Target, the phosphocarrier protein NPr from Pontiella: MYLREKEGTLDTHSQIVRINSRFGLHMRPAAEISKVASNFDAIVVFYKGVRIAHAHSVVEMLMLGAFHGDELKMTSVGSDAKEALKAIADLLADYSDDQSPQDIDSEAA

Starting antibody Fv: VH: EVQLVESGGGLVQPGGSLRLSCAASGFTLSSYMMHWVRQAPGKGLEWVASIRSDIGVIYYADSVKGRFTISADTSKNTAYLQMNSLRAEDTAVYYCARLGGSPSSGERKYYWGQGTLVTVSS VL: DIQMTQSPSSLSASVGDRVTITCRASQSVGDYVAWYQQKPGKAPKLLIYSASKLQSGVPSRFSGSRSGTDFTLTISSLQPEDFATYYCQQNFSQPLTFGQGTKVEIK

A model of the two together, with the target as the first chain:
Amino acid sequence: MYLREKEGTLDTHSQIVRINSRFGLHMRPAAEISKVASNFDAIVVFYKGVRIAHAHSVVEMLMLGAFHGDELKMTSVGSDAKEALKAIADLLADYSDDQSPQDIDSEAA
Amino acid sequence: EVQLVESGGGLVQPGGSLRLSCAASGFTLSSYMMHWVRQAPGKGLEWVASIRSDIGVIYYADSVKGRFTISADTSKNTAYLQMNSLRAEDTAVYYCARLGGSPSSGERKYYWGQGTLVTVSS
Amino acid sequence: DIQMTQSPSSLSASVGDRVTITCRASQSVGDYVAWYQQKPGKAPKLLIYSASKLQSGVPSRFSGSRSGTDFTLTISSLQPEDFATYYCQQNFSQPLTFGQGTKVEIK
Repeated sequence: MYLREKEGTLDTHSQIVRINSRFGLHMRPAAEISKVASNFDAIVVFYKGVRIAHAHSVVEMLMLGAFHGDELKMTSVGSDAKEALKAIADLLADYSDDQSPQDIDSEAA
Repeated sequence: EVQLVESGGGLVQPGGSLRLSCAASGFTLSSYMMHWVRQAPGKGLEWVASIRSDIGVIYYADSVKGRFTISADTSKNTAYLQMNSLRAEDTAVYYCARLGGSPSSGERKYYWGQGTLVTVSS
Repeated sequence: DIQMTQSPSSLSASVGDRVTITCRASQSVGDYVAWYQQKPGKAPKLLIYSASKLQSGVPSRFSGSRSGTDFTLTISSLQPEDFATYYCQQNFSQPLTFGQGTKVEIK
């Protein structure tokens, strides 16, 4: 118990995120996540139960089968571990908006 | 002590090729996103390409896709930029850089080399 | 790709003036914006990281701020050594992108 609760040692951090987008973790948010994750000095992994996906891999994220309402654990290891989690969490929060067409409505002036 | 040293710049004719090197010391190059950034004479900074060897990702600017190839040799702790089909607009000082996120560990994360000049002239 | 639109492209100022340079990101980049100073023949020097955090060794007259996707570099009292070109850069998402630069010249 106590040793396991020190998982925030050195360079490992974790966070729970909820998929609030009605379309789940589909191709577009997965592509955006990969571009963000690869930019940080960290390796970020999503967990859905026993399934895992590296945040730098669009294919692995799509294979995760994450839909609306799913909760995922993210882990991050590296010198940017906290910042990478925050950036990806913020990106996912933007995609929890019920405005499903990405910025198409912004062009309707 | 982190250090980045570029080499391989020079004068080349249009259509020619050149390979730049970025020798890294003080850190393991393959664990970080490494960048090439160029600056044409009197102009601004332009990102060219990035590589992160440990996870196998590579990105290119549209202006160089299909002509330039970024790579790394982990045994030499060195990144490379192979430049083919060179054009006059590729004339620039080329910097190798490690441009990080947050300095949460207290380490500096923004390192630039001294730059190496590439001149493409007929 | 995320565009960083920097303004002005140049300005003339006197020692002691307050100088403000702005960048606008074409989409959200959080706080992941850096500001650089560059002098002729030298590599860029980091001034500000994470939108508002001052790099070690940089004078306190430099400051950065964020409002949404708008980012500002301020020099509170311009010194002779501050005549240089300044760049913003987002490091939130690949590909990394730079503003066009602002040349600060002696009036």

The site ran from a helix (Ser34 to Asn39) through a loop (Phe40, Asp41) into a strand (Ala42, Ile43), flanked by His56 and by the Ser79–Asp80 loop leading into another helix. All structures and binding outcomes here were computed, not measured.

H: and L: mark the antibody's heavy and light chains, each numbered sequentially; unprefixed residues are the target's. Each round modified the reference, the best design so far.

## Round 1

H:S102R, L:N91E and L:S93T came first. H:Ser102 had rested against Glu83, the L:Asn91 backbone had hydrogen-bonded to Asn39, and L:Ser93 had grazed the Lys35 helix.

The predicted outcome for target engagement was a loss. H:Arg102 gained a salt bridge to Glu83 and a backbone bond to Asp80, L:Glu91 kept its bond, and L:Thr93 met Val36. However, H:Arg52 lost its bond to the Ala42 backbone, perhaps outweighing those gains.

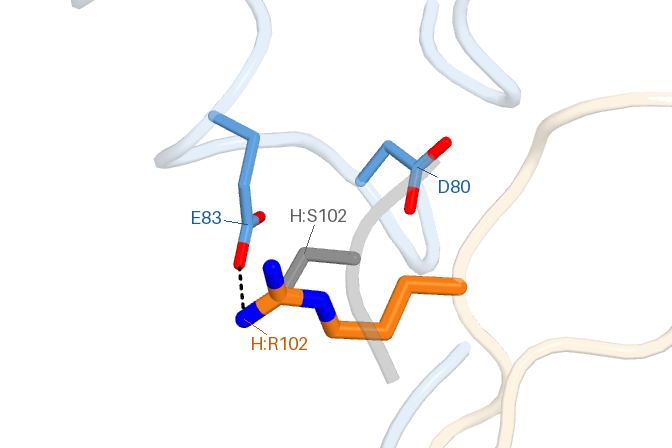
H:S102R beside Asp80 and Glu83, with the old side chain gray, the new one orange and target residues blue. The close-ups each come from a single predicted structure, whose polar contacts are dashed; the discussion ignores those that don't recur across predictions.

## Round 2

H:S102N and L:N91Q revisited the contacts with Glu83 and Asn39.

This variant was predicted to bind worse. L:Gln91 preserved the backbone bond, but H:Asn102 only brushed Phe40, Asp80 and Glu83, so looser packing may have contributed.

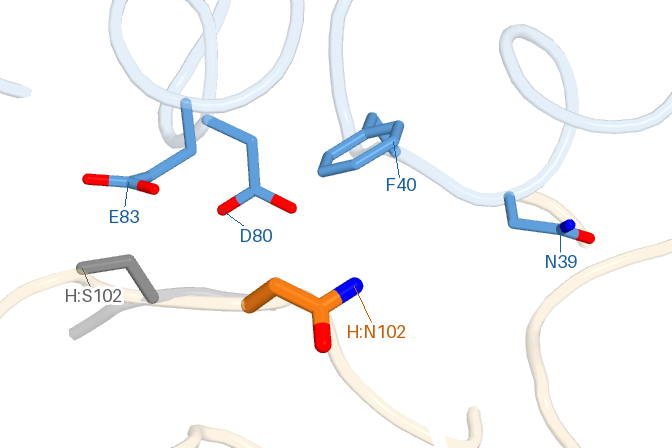
H:S102N beside Asn39, Phe40, Asp80 and Glu83.

## Round 3

H:R52W was paired with H:K109Y. H:Arg52 had hydrogen-bonded to the backbone of Phe40 and Ala42, while H:Lys109 had formed a salt bridge with Asp80.

As a result, much predicted affinity was lost, and the complex could not be placed reliably. Arginine can donate hydrogen bonds to several carbonyls at once, which tryptophan cannot, but the loss of lysine's charge may also have mattered.

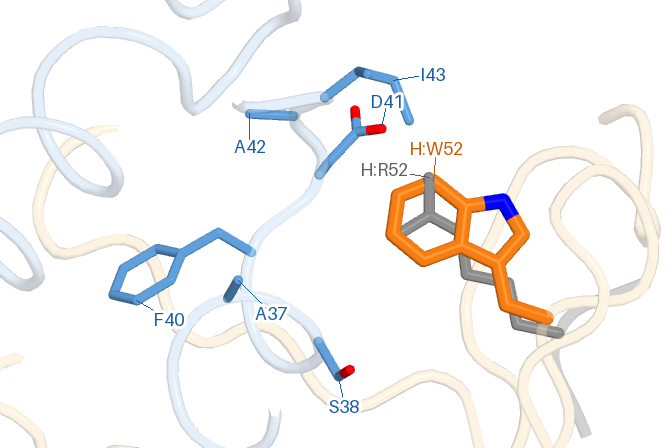
H:R52W near Ser38, Phe40 and Ala42.

## Round 4

H:Y32A, H:R52V and L:Q94T replaced, respectively, a ring against Asp41, the backbone-binding arginine, and a glutamine bonded to Lys35 and Asn39.

With these substitutions, binding was expected to be far poorer. No dependable binding arrangement emerged. All three side chains had shortened, probably removing too much support at once.

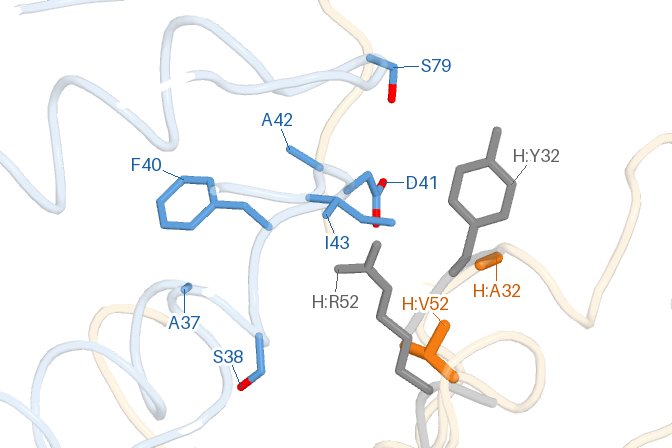
H:R52V and H:Y32A, laid onto the earlier pose, near Phe40, Asp41 and Ala42.

## Round 5

H:R52M again replaced the arginine, while H:D54V changed a residue that had just reached Ile43.

The outcome was a large loss in modelled engagement, with the pose left uncertain. Methionine is long and flexible but has no side-chain hydrogen-bond donor, so length alone seemed insufficient.

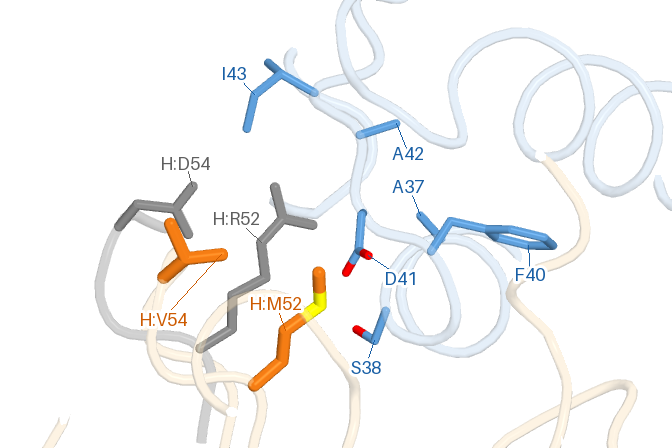
H:R52M and H:D54V near Phe40, Ala42 and Ile43.

## Round 6

H:R52H and H:D54N put polar residues at those positions, facing the Phe40–Ala42 backbone and Ile43.

The pair was predicted to bind much worse, again without a trustworthy pose. Histidine can donate a hydrogen bond, but plausibly lacked arginine's reach.

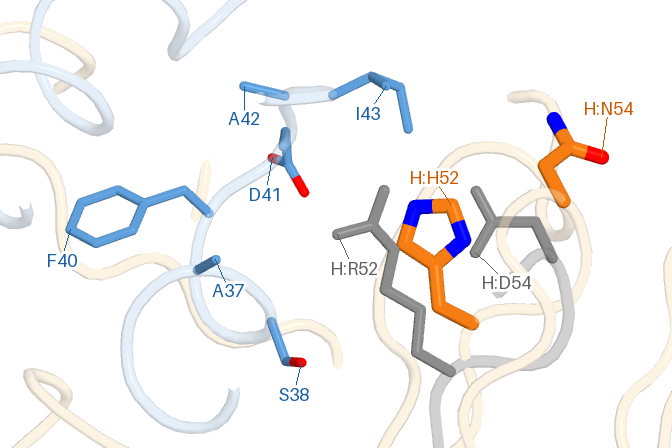
H:R52H and H:D54N near Phe40, Ala42 and Ile43.

## Round 7

L:Y32L and L:F92A removed rings that had lain against Phe40 and Val36, respectively.

Computed affinity fell as a result. The antibody shifted, and both replacements made only glancing contact. Lost hydrophobic packing was a likely cause, though neither ring's share was isolated.

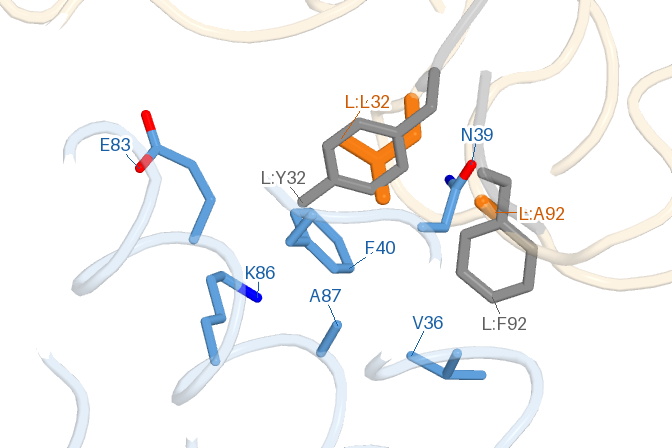
L:F92A and L:Y32L near Val36, Asn39 and Phe40.

## Round 8

L:G30S accompanied L:Y32V. The glycine had made no lasting contact, and the tyrosine had packed against Phe40.

With this pair, binding was predicted to be better, and the variant became the reference. In a shifted pose, L:Ser30 hydrogen-bonded to Lys86 and Asp90, and L:Ser28 to Asp94. These bonds to the second helix apparently outweighed lighter contact with Phe40, the loss of L:Asn91's bond, and L:Arg66 approaching the like-charged Lys86.

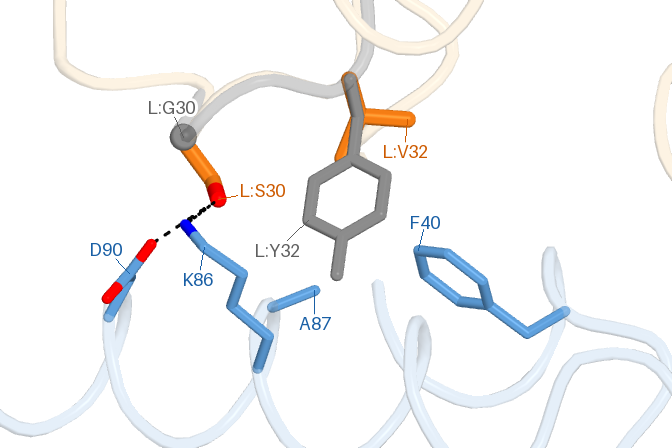
L:Y32V and L:G30S near Phe40, Lys86 and Asp90, with the old binder laid onto the new pose.

## Round 9

H:S102E, H:P103S and L:S28R followed. H:Ser102 by now had no stable contact, H:Pro103 grazed Ser79, and L:Ser28 bonded to Asp94.

The predicted outcome was an improvement, and all three were carried forward. The pose moved again: H:Glu102 packed against Ser79, H:Ser103 lay free, and L:Arg28 rested on Asp94. Arginine's charge should suit that aspartate, though no single substitution could be credited.

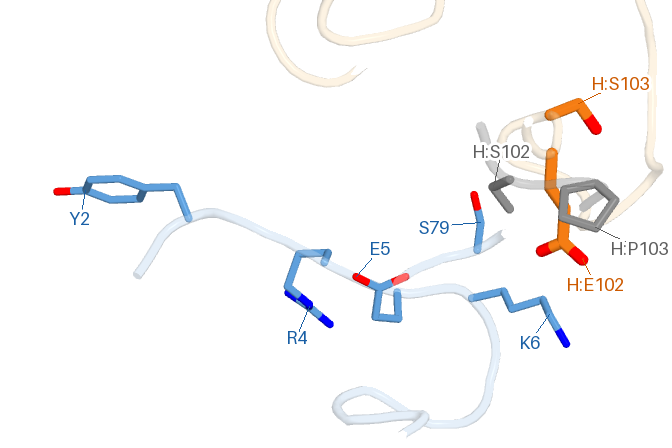
H:S102E and H:P103S near Ser79 and the target's N-terminal residues.

## Round 10

L:S93W and L:L96S altered two light contacts, L:Ser93 with Lys35, Val36 and Asn39, and L:Leu96 with Asn39.

The model had this variant binding far worse, with no reliable placement. Tryptophan may have crowded the helix, or serine may have left the antibody's own loop poorly supported.

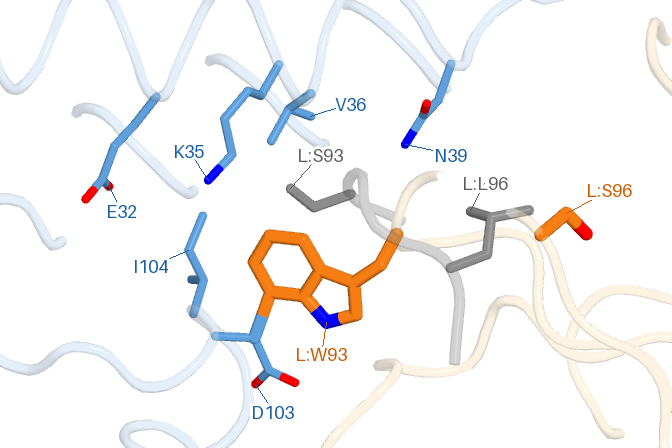
L:S93W and L:L96S near Lys35, Val36 and Asn39.

## Round 11

H:Y32R replaced the ring on Asp41, and L:D31L removed an aspartate salt-bridged to Lys86.

Predicted affinity was essentially neither gained nor lost, so the reference stood. H:Arg32 formed salt bridges with Glu5, Glu7 and Asp41, and H:Arg98 also paired with Asp41. Meanwhile L:Leu31 scarcely met Lys86, and L:Ser30 lost its bond to that lysine. Gains and losses may have cancelled.

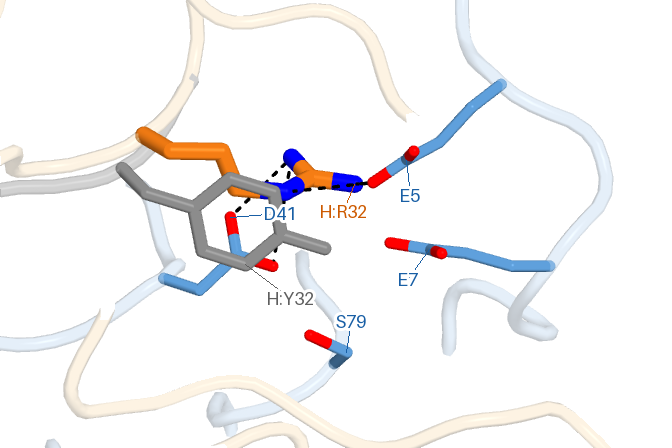
H:Y32R near Glu5, Glu7 and Asp41.

## Round 12

H:Y59T, H:R108N and L:D31Y were combined. H:Tyr59 had skimmed Ser34, Lys35 and Ser38, while H:Arg108 and L:Asp31 had formed salt bridges with Asp80 and Lys86, respectively.

Binding was expected to be much poorer. The pose shifted and both heavy-chain replacements lost contact. L:Tyr31 lay against Glu83 and Lys86, but this packing apparently could not make up for the missing charge pairs and ring.

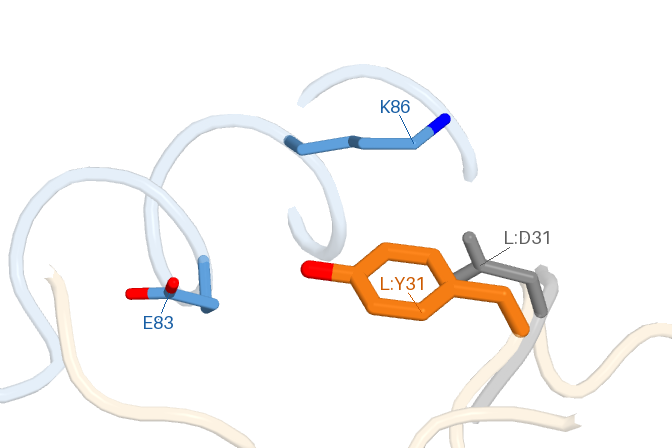
L:D31Y beside Glu83 and Lys86.

## Round 13

H:R52K came with H:I55S. The arginine now bonded to the backbone of Ser38, Phe40 and Ala42, and the isoleucine packed against Ser38 and His56.

The outcome for predicted engagement was a large loss. H:Lys52 merely brushed Asp41, and H:Ser55 lost contact. Positive charge alone did not preserve the backbone bonds, suggesting that arginine's flat, branched tip mattered, although the lost packing could also have contributed.

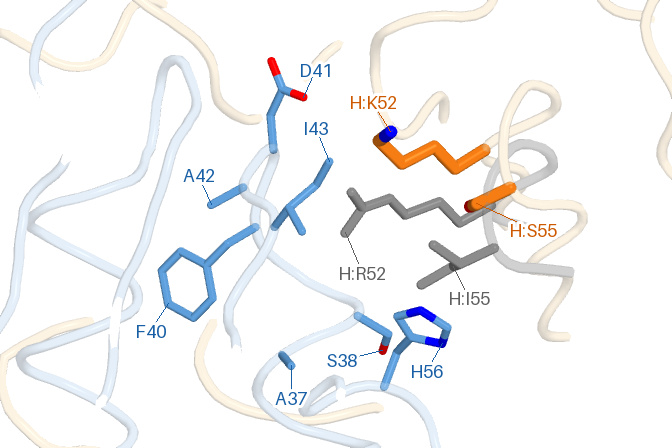
H:R52K and H:I55S near Ser38, Phe40, Ala42 and His56.

## Round 14

H:Y59Q and L:S93V changed two residues that had lightly touched the Lys35 helix.

This variant was predicted to bind far worse. L:Val93 packed against Lys35 and Val36, but H:Gln59 lost contact, the pose shifted, and H:Arg52 lost its bond to Ser38. Added bulk may have displaced the antibody, or the tyrosine may have been steadying it.

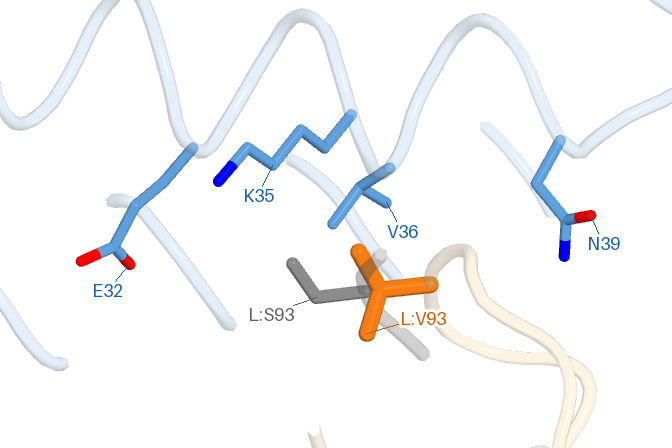
L:S93V beside Lys35, Val36 and Asn39.

## Round 15

H:Y32F and L:S30V each removed a hydroxyl. H:Tyr32 had rested on Asp41, and L:Ser30 had hydrogen-bonded to Lys86 and Asp90.

Computed affinity dropped sharply as a result. H:Phe32 still packed against Asp41 and L:Val30 against Asp90, but the serine's bonds were gone. A nonpolar group against a carboxylate was the likelier problem.

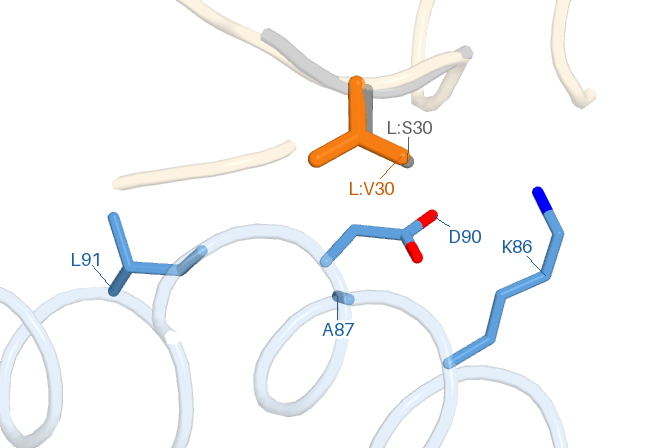
L:S30V near Lys86 and Asp90.

## Round 16

H:Y32S and H:I55L changed the tyrosine on Asp41 and the isoleucine against Ser38 and His56.

With these substitutions, binding was predicted to be better, and both entered the reference. H:Ser32 hydrogen-bonded to Asp41, and H:Leu55 retained the packing. H:Arg98 gained a salt bridge to Asp41 and H:Met33 reached Asn39, although L:Ser30 released Lys86. Removing the ring plausibly gave polar partners better access to Asp41.

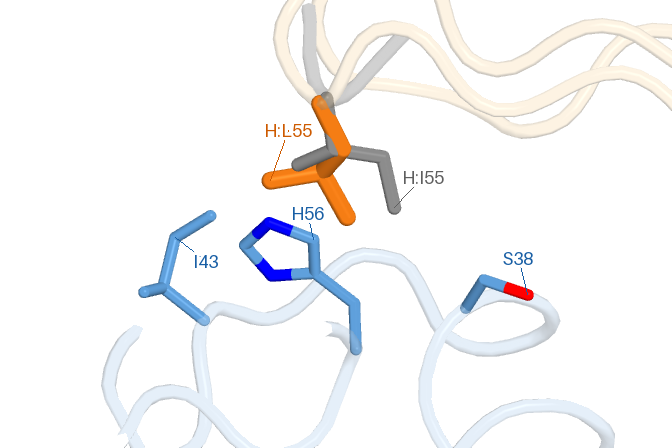
H:I55L near Ser38, Ile43 and His56.

## Round 17

H:D54Y, H:G101N and L:L96I came together. H:Asp54 had grazed Ile43, the H:Gly101 backbone had bonded to Asp80, and L:Leu96 had grazed Asn39.

The modelled outcome was a large loss of engagement. H:Tyr54 added little, L:Ile96 lost contact, and H:Asn101 lay against Phe40 in a shifted pose. H:Arg108 lost its salt bridges to Asp80 and Glu83, though H:Lys109 picked up Asp80. A side chain in place of glycine may have distorted this loop.

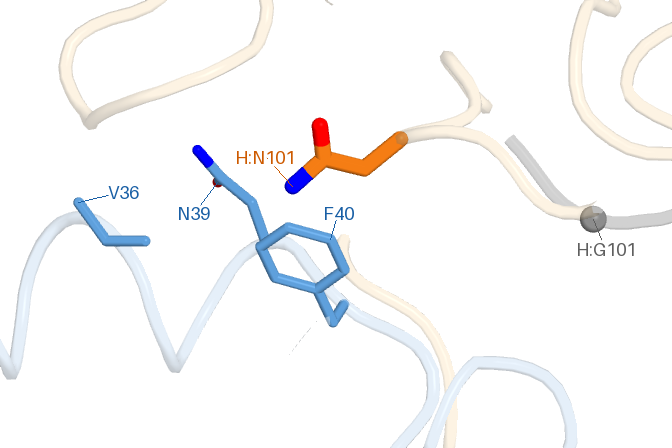
H:G101N near Val36, Asn39 and Phe40, with the old binder laid onto the new pose.

## Round 18

H:Y59T, L:F92G and L:S93Q were combined. H:Tyr59 had packed against Lys35, and L:Ser93 had skimmed that helix. L:Phe92 had packed against Val36, Ala87 and Leu91, its backbone bonding to Asn39.

The variant was predicted to bind much worse. L:Gln93 met Lys35 and Val36, but H:Thr59 lost contact, L:Gly92 retained little, and L:Ser30 left Asp90 as the pose shifted. Emptying the hydrophobic patch between the helices probably contributed.

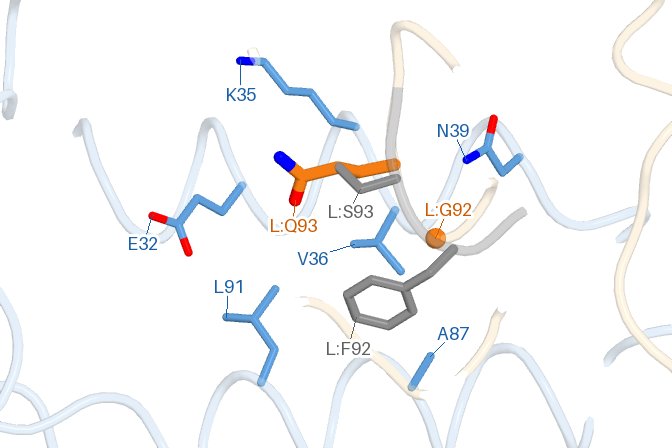
L:F92G and L:S93Q near Lys35, Val36, Ala87 and Leu91.

## What the target wanted

The best design came from round 16: VH: EVQLVESGGGLVQPGGSLRLSCAASGFTLSSSMMHWVRQAPGKGLEWVASIRSDLGVIYYADSVKGRFTISADTSKNTAYLQMNSLRAEDTAVYYCARLGGESSSGERKYYWGQGTLVTVSS VL: DIQMTQSPSSLSASVGDRVTITCRASQRVSDVVAWYQQKPGKAPKLLIYSASKLQSGVPSRFSGSRSGTDFTLTISSLQPEDFATYYCQQNFSQPLTFGQGTKVEIK

It carried H:Y32S, H:I55L, H:S102E, H:P103S, L:S28R, L:G30S and L:Y32V, and was predicted to bind far better than the start, with a confidently modelled interface.

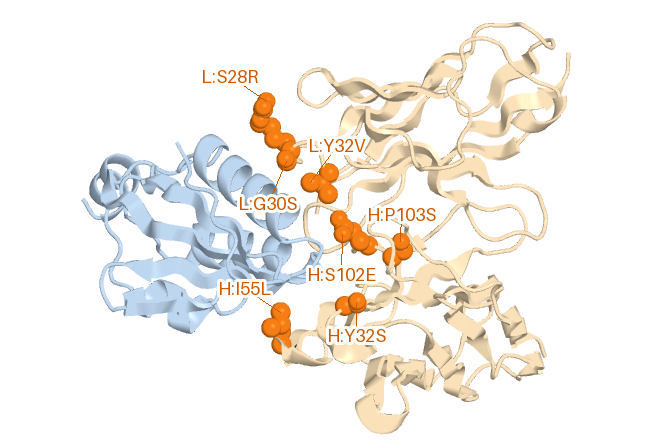
The final complex, with the target pale blue, the binder pale orange and side chains that differ from the start as orange spheres.

Because substitutions always came in groups, each preference remained an inference. The predictions favored H:Arg52 against the backbone of Ser38, Phe40 and Ala42; every variant replacing it fared far worse. They also favored hydrophobic packing, with L:Phe92 between the helices, H:Leu55 against Ser38 and His56, and H:Tyr59 against Lys35, alongside L:Gln94's hydrogen bonds to that same helix.

The target's acidic residues suited small hydroxyls and arginines: H:Ser32 and H:Arg98 at Asp41, H:Arg108 at Asp80 and Glu83, L:Ser30 at Asp90, and L:Arg28 at Asp94. Lys86 paired with L:Asp31, and the H:Gly101 backbone held Asp80.

The predictions argued against enlarging L:Ser93 or H:Gly101, making L:Ser30 nonpolar, removing the rings of L:Phe92 or H:Tyr59, and adding contacts at the expense of H:Arg52's backbone bonds.